The chemical problem at this site is how to cover a partly greasy surface while satisfying the charges around it. The target is uS11, a protein of the bacterial small ribosomal subunit. Its helices present leucine, phenylalanine and alanine side chains among lysines and glutamates, with a strand and some loop residues alongside. The binder is a nanobody of 119 residues, numbered sequentially along the chain rather than by an antibody scheme.

Target sequence: MARKKNTKRKVKKNVPLGIAHIHTTFNNTIVTITDLNGNAVTWSSAGALGFKGSRKSTPFAAQLAAEAVAKAAMEHGMVKVETFITGPGPGREAAIRSLQAAGLEITAIKDVTAVPHNGCRPPKPPRG

Starting nanobody: EVQLVESGGGVVQPGGSLRLSCAASGSISNILYTAWYRQAPGKQRELVALIRSSGSIHSADSVKGRFTISRVNAKDTVYLQMNSLRPEDTALYYCYMVLIRGGELGDYWGQGTLVTVSS

Co-folded model of the target and the binder:
Amino acid sequence: MARKKNTKRKVKKNVPLGIAHIHTTFNNTIVTITDLNGNAVTWSSAGALGFKGSRKSTPFAAQLAAEAVAKAAMEHGMVKVETFITGPGPGREAAIRSLQAAGLEITAIKDVTAVPHNGCRPPKPPRG
Amino acid sequence: EVQLVESGGGVVQPGGSLRLSCAASGSISNILYTAWYRQAPGKQRELVALIRSSGSIHSADSVKGRFTISRVNAKDTVYLQMNSLRPEDTALYYCYMVLIRGGELGDYWGQGTLVTVSS
């Protein structure tokens, strides 16, 4: 029964508990909410919300991305999230606060950003 | 399907005013925010002003105090009042809307309305 161009509205999931993944870089903020099994429920990023260039790395763009994802997740019945943060970008605190302000209860925050090591300077990119 | 239609663009002298309108058509519910973006020739598109469903407003530093975004009843129409216009405000102005339908994020762009500020 595979049909192309199925326009039926998706059925809401009932996912009261989930995991928020905030990945920040100097160039973007990506926010993903999954269920407890790691299946994606909703996601967004500064780029997906219309920001371009350096504006994608601003705290404001991170706020909007997190707000959008949180509100979409709440339509699936989500109430509580555990939050994992990766990356050194400037939007990480703004994204966390935005999840809370949108109405999700954050039960834990875990920063898994790797600590820079002496000598871990990236090599010069290869020349094609 | 949601369609956005901008209007109110035109030619105006420096110091003048214009009011842009963005009307949404279709079944509109659960709007997260509506924004105005602008793009001048050869430049990247940039956020001008944004209004959230809560009513809270954000404006770019370059337009603060001169441009005001607002929303009228039913949340189907959003305005950008542009005062004290300058030549650098010349651009194609786009309406942008983000909403949730059935737990899915959707975003919509209008076609744009041209604003020209010149003596």

The complexes are computer models, and every binding outcome is a prediction drawn from them, not a measurement. Each variant is built on the current lead and compared with it, beginning with the starting nanobody.

## Variant 1: position 102

The first change puts tyrosine in place of Gly102 in the binder's CDR3. The glycine only grazes target Arg9, Lys10, Lys12, Glu75 and His76.

Predicted binding is weaker, so the glycine stays. The tyrosine makes just glancing contact with target Val11 and Glu75. It probably costs the loop some backbone freedom without finding a surface to bury its ring against.

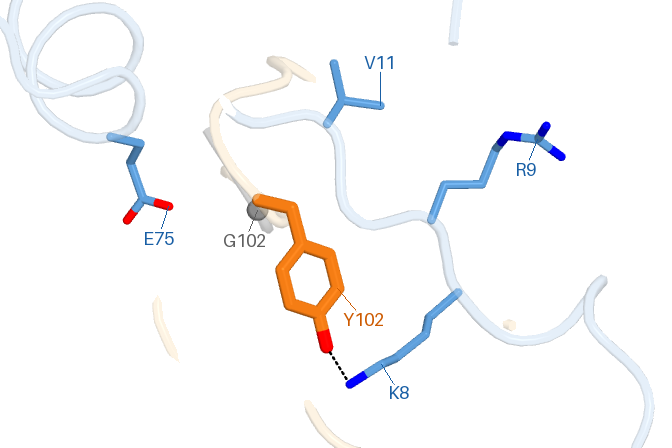
Tyrosine in place of binder Gly102 near target Arg9, Val11 and Glu75, with the old residue gray, the new one orange and target residues blue. Only one of the repeated predictions is pictured each time, with dashes for its possible hydrogen bonds; a bond that most other predictions lack is treated as absent in the text.

## Variant 2: position 105

Next comes glutamine in place of Leu105, a CDR3 residue that rests against target Ala68 and Ala72.

This variant comes out behind in the prediction and is dropped. Gln105 hydrogen bonds to target Ser44 and the backbone of target Ala48. Elsewhere, binder Leu32 reaches target Glu67, binder Tyr33 reaches target Leu49, and the binder's Gly102 backbone bonds to target Glu75. These gains apparently cannot replace the leucine's nonpolar fit against the alanines, perhaps because polar groups must give up water to form their bonds.

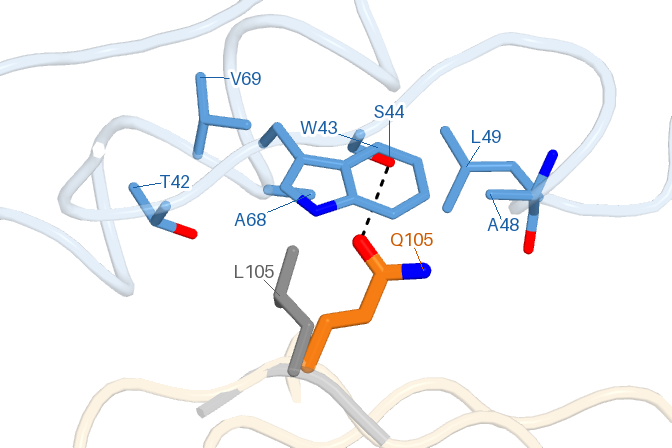
Glutamine in place of binder Leu105, with target Ser44, Ala48, Ala68 and Val69.

## Variant 3: position 50

Here the binder has phenylalanine in place of Leu50, which sits in CDR2 and touches target Leu64.

Predicted affinity falls sharply, and the leucine is retained. The model cannot place this variant reliably, so there are no new contacts to read. Both side chains are hydrophobic, which suggests a problem of shape: a broad, rigid ring may not fit here.

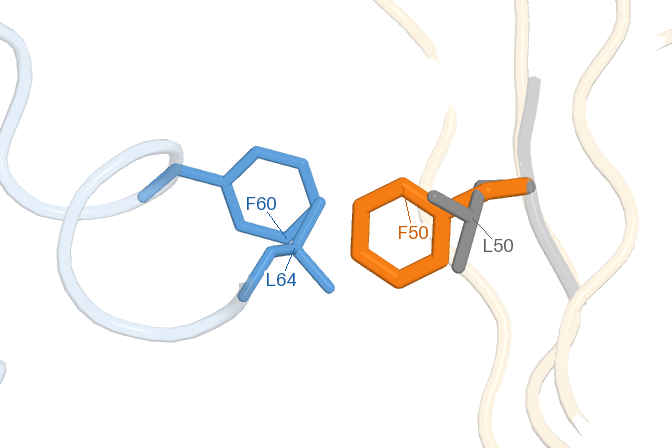
Phenylalanine in place of binder Leu50, laid onto the earlier design's pose, with target Phe60 and Leu64.

## Variant 4: positions 29, 32, 99 and 104

CDR1 receives tyrosine in place of Ser29 and valine in place of Leu32, while CDR3 receives aspartate in place of Leu99 and glutamine in place of Glu104. Ser29 and Leu99 have no consistent target contact. Leu32 lies against target Ala68 and Lys71, and Glu104 forms a salt bridge with target Lys10.

The combination is expected to be a stronger binder and becomes the current lead. Tyr29 meets target Thr7, Val32 keeps only the Ala68 contact, and neither Asp99 nor Gln104 holds steadily to the target. Binder Arg45 gains a hydrogen bond to the target's Gly50 backbone, and binder Ser53 gains one to target Lys71. No single change can take the credit, although the Lys10 salt bridge appears dispensable in this combination.

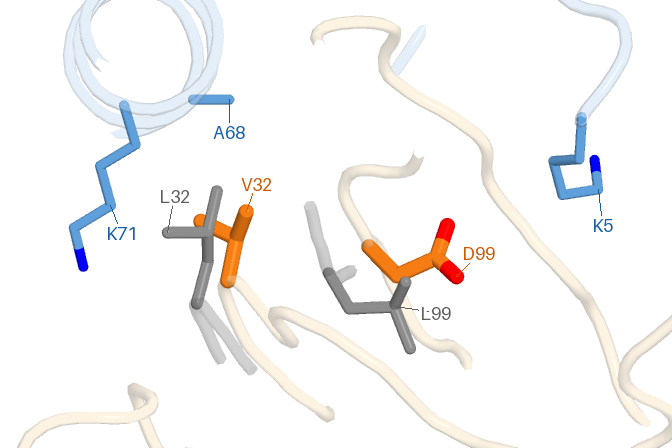
Valine in place of binder Leu32 and aspartate in place of binder Leu99, with target Lys5, Ala68 and Lys71.

## Variant 5: positions 29, 102, 103 and 104

This set has phenylalanine in place of Tyr29, alanine in place of both Gly102 and Gly103, and valine in place of Gln104. In the current lead, Tyr29 touches target Thr7, Gly102 skims target Val11, Glu75 and His76, and Gln104 has no stable partner. The Gly103 backbone hydrogen bonds to target Glu75 and His76.

The variant lands far behind in the prediction, with no trustworthy pose, and is discarded. Replacing both glycines may prevent the turn that presents the loop's backbone to the target, but the other changes could also contribute.

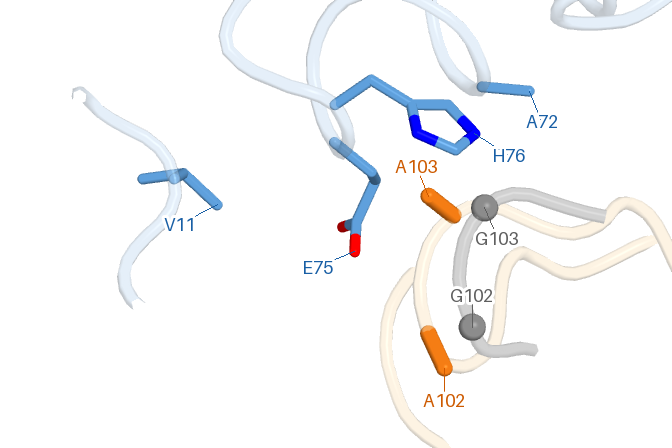
Alanine in place of binder Gly102 and Gly103, with target Val11, Ala72, Glu75 and His76.

## Variant 6: position 101

Now CDR3 carries tryptophan in place of Arg101, which only brushes target Glu75.

Predicted binding is about the same, and the current lead stands. Trp101 lightly touches target Arg9 and Glu75. Binder Tyr33 gains a hydrogen bond to the target's Leu49 backbone, while binder Arg45 loses its bond to target Gly50. When such different side chains fare alike, the position is probably peripheral.

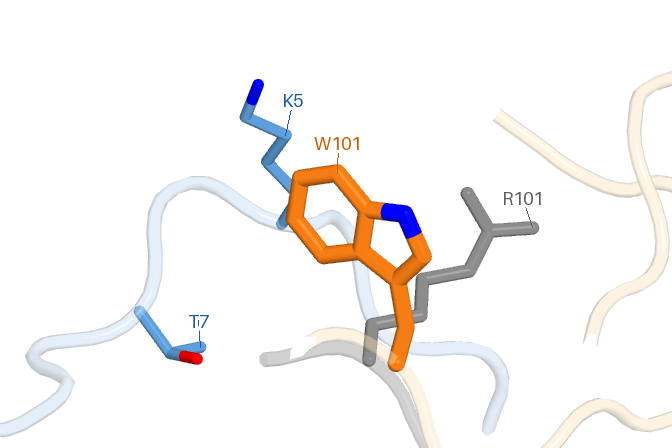
Tryptophan in place of binder Arg101, with target Lys5 and Thr7.

## Variant 7: position 58

The change is methionine in place of His58, a CDR2 residue that leans on target Phe60.

The result is expected to be a weaker binder, so histidine remains. Met58 still touches Phe60, and the same trade of Tyr33 and Arg45 hydrogen bonds appears in the binder as in the previous variant. The contacts alone do not explain the drop. A flat histidine ring may suit the aromatic partner better than a flexible chain does.

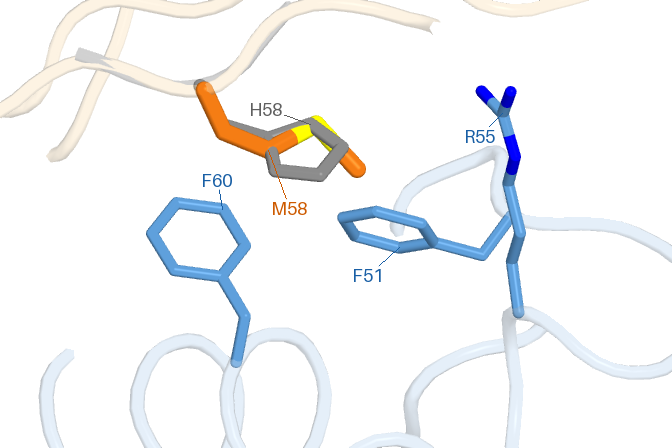
Methionine in place of binder His58, with the old binder laid onto the new pose beside target Phe51, Arg55 and Phe60.

## Variant 8: position 98

This variant has leucine in place of Val98, a CDR3 residue in contact with target Leu49.

Predicted affinity rises, and the leucine is carried forward. It touches the same target residue, while hydrogen bonds disappear between binder Ser53 and target Lys71 and between binder Tyr96 and the target's Ala48 backbone. The longer side chain likely fills the space beside Leu49 more completely, enough to outweigh those losses.

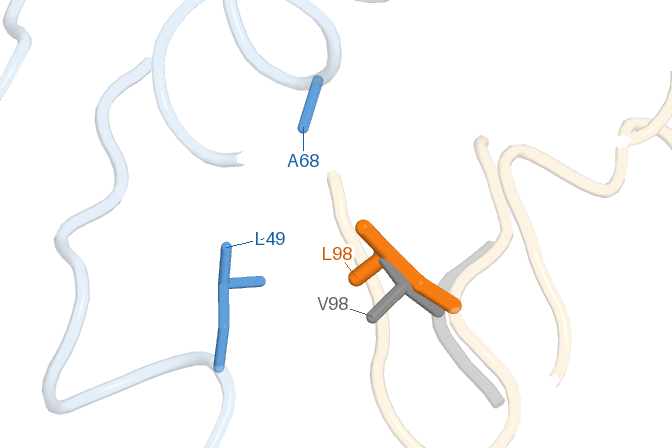
Leucine in place of binder Val98, with target Leu49 and Ala68.

## Variant 9: positions 30, 33, 50 and 52

The changes are glutamine in place of Asn30 and serine in place of Tyr33 in CDR1, plus isoleucine in place of Leu50 and histidine in place of Arg52 in CDR2. Asn30 hydrogen bonds to target Glu75, Tyr33 and Leu50 both contact target Leu64, and Arg52 forms a salt bridge with target Glu67.

Predicted binding is much weaker, and none of these is kept. No dependable complex emerges. Serine removes a ring from beside Leu64, and histidine, shorter and mostly neutral, is a poor substitute for arginine in a salt bridge. Either could matter, but the causes cannot be separated.

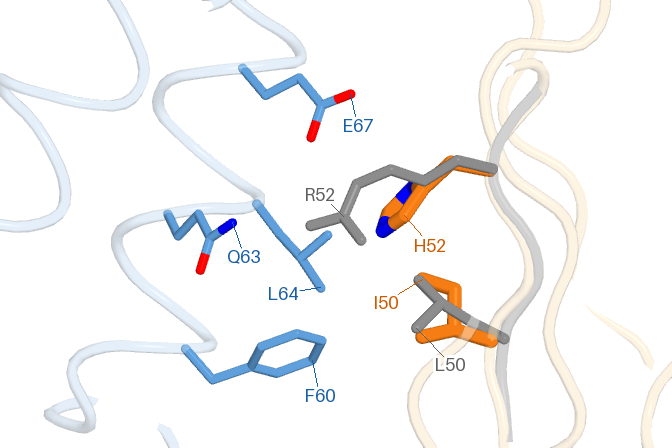
Histidine in place of binder Arg52 and isoleucine in place of binder Leu50, laid onto the earlier design's pose, with target Phe60, Gln63, Leu64 and Glu67.

## Variant 10: position 57

CDR2 gets threonine in place of Ile57, which has no regular contact with the target.

The prediction comes out roughly level, so the current lead keeps its isoleucine. Threonine also stays clear of the target, which probably explains why the added polarity matters so little.

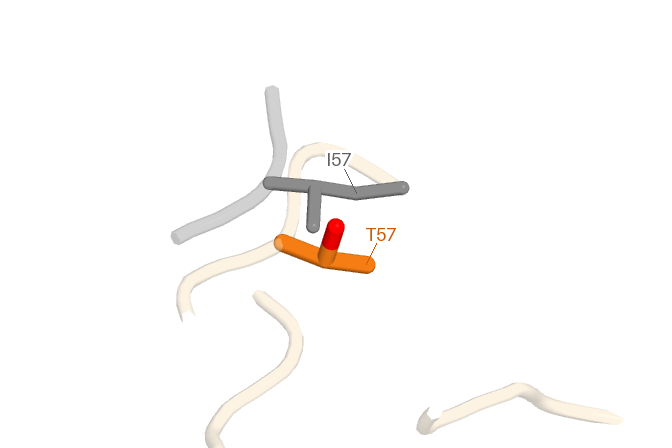
Threonine in place of binder Ile57, with no target residue close enough to be drawn.

## Variant 11: position 105

Back in CDR3, the change is isoleucine in place of Leu105, which by now nestles against target Ala68, Val69 and Ala72.

This variant is expected to be a far weaker binder and is set aside. Ile105 touches the same residues, and binder Val32 even gains contact with target Glu67, so the contacts do not account for the loss. Isoleucine branches closer to the backbone, which may spoil the fit or strain the loop.

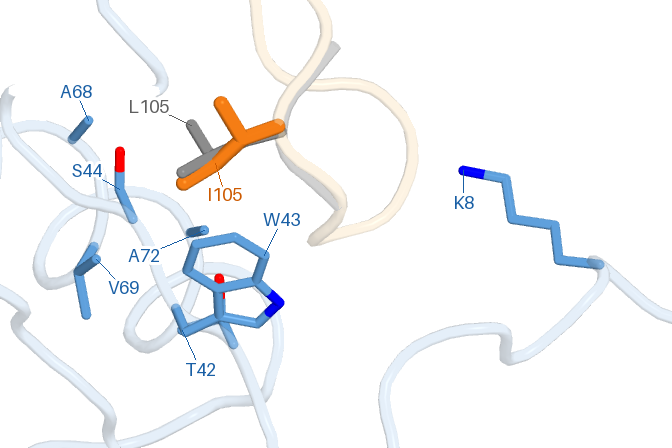
Isoleucine in place of binder Leu105, with target Ser44, Ala68, Val69 and Ala72.

## Variant 12: position 105

The same position now takes aspartate in place of Leu105, the binder's contact with target Ala68, Val69 and Ala72.

Predicted affinity falls steeply, and leucine stays. The model finds no convincing binding mode. Burying a carboxylate against nonpolar residues would be costly, and together with glutamine and isoleucine, this suggests that the spot needs both leucine's hydrophobicity and its shape.

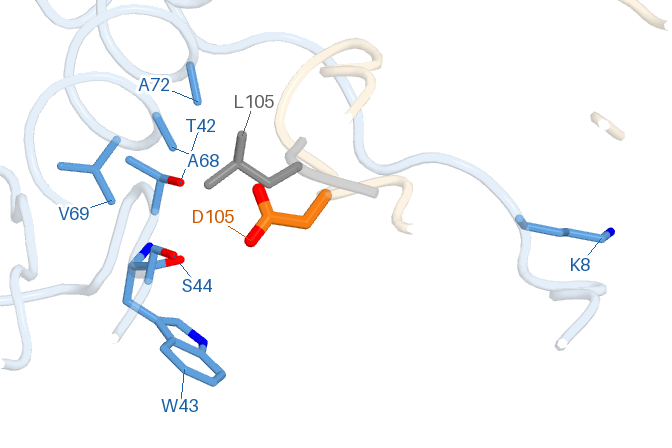
Aspartate in place of binder Leu105, with target Ser44, Ala68, Val69 and Ala72.

## Variant 13: positions 52, 53, 98 and 102

This set combines glutamate in place of Arg52, glycine in place of Ser53, proline in place of Leu98 and isoleucine in place of Gly102. Arg52 pairs with target Glu67, and Leu98 contacts target Leu49. Ser53 just grazes target Lys71, as Gly102 does target Glu75 and His76.

The variant comes out well behind in the prediction and is not kept. Its position on the target is unresolved. Glutamate would face a like charge at Glu67, while proline and isoleucine could distort CDR3, though no single cause is isolated.

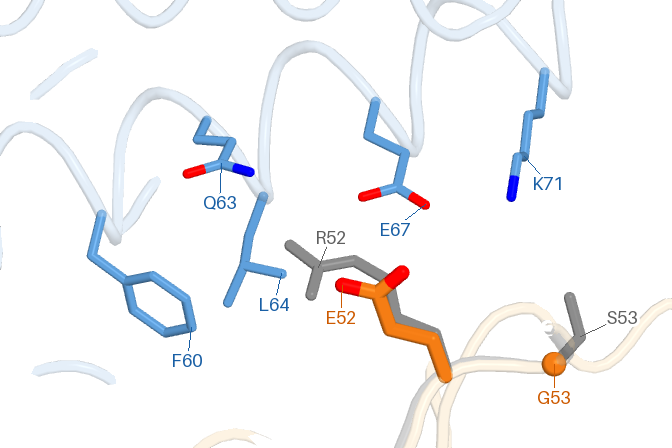
Glutamate in place of binder Arg52 and glycine in place of binder Ser53, laid onto the earlier design's pose, with target Leu64, Glu67 and Lys71.

## Variant 14: position 33

CDR1 now has phenylalanine in place of Tyr33, whose ring sits against target Leu64.

This one comes out ahead in the prediction and becomes the current lead. Phe33 touches both target Leu49 and Leu64, and binder Arg52 now lies against target Glu67 in addition to pairing with its charge. Without the hydroxyl, the ring can probably settle between the leucines with no polar group to bury.

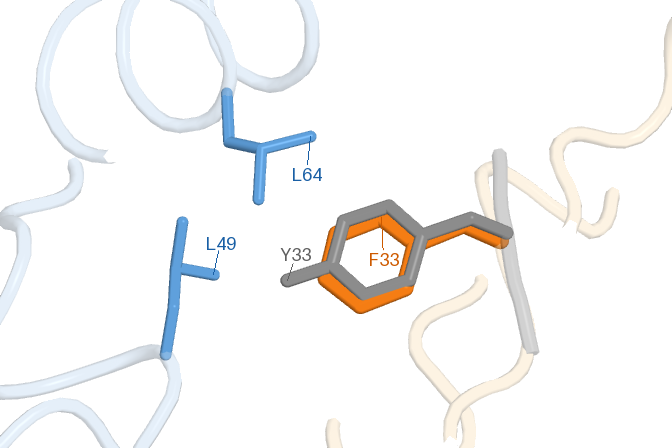
Phenylalanine in place of binder Tyr33, with target Leu49 and Leu64.

## Variant 15: position 54

The change is aspartate in place of Ser54, a CDR2 residue without a persistent target partner.

Predicted affinity is essentially unchanged, and serine is retained. The aspartate finds no partner either, so its charge presumably remains in solvent.

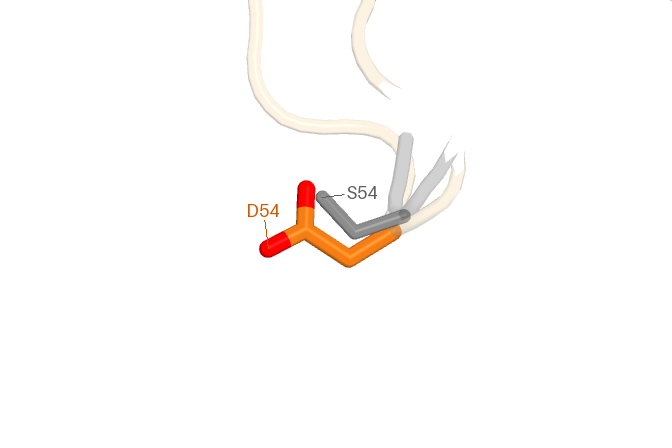
Aspartate in place of binder Ser54, with no target residue close enough to be drawn.

## The resulting design and what the target favors

The best design overall is variant 14, which carries Tyr29, Val32, Phe33, Leu98, Asp99 and Gln104. Its modeled interface is confident, and predicted binding is much stronger than at the start.

Final nanobody: EVQLVESGGGVVQPGGSLRLSCAASGSIYNIVFTAWYRQAPGKQRELVALIRSSGSIHSADSVKGRFTISRVNAKDTVYLQMNSLRPEDTALYYCYMLDIRGGQLGDYWGQGTLVTVSS

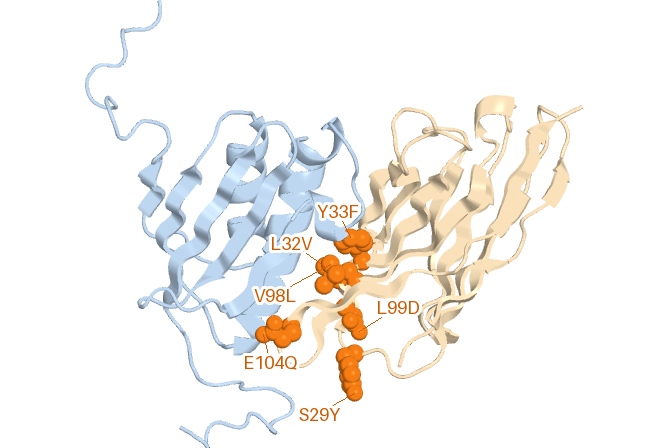
The whole final complex, with the target pale blue, the binder pale orange and side chains that differ from the start as orange spheres.

The predictions favor closely fitted nonpolar side chains at the center. That means binder Phe33 against target Leu49 and Leu64, binder Leu98 against target Leu49, and binder Leu50 against target Phe60 and Leu64. At position 105, leucine suits target Ala68, Val69 and Ala72 better than any alternative tried, and at 58, histidine is preferred over methionine beside target Phe60.

Around this center, the modeled interface keeps binder Arg52 paired with target Glu67, binder Asn30 bonded to target Glu75, and the binder's Gly103 backbone bonded to target Glu75 and His76. None of these was changed alone, so their individual worth is uncertain. Binder Ile100 and the framework residues Tyr37, Arg45 and Leu47 add further contacts but were never varied.

The predictions argue against a bulky ring at binder position 50 or 102, and against polar, charged or beta-branched residues at 105. The swaps at 54, 57 and 101 make little difference. On this surface, the models favor filling the hydrophobic patch with the right shape over collecting extra hydrogen bonds.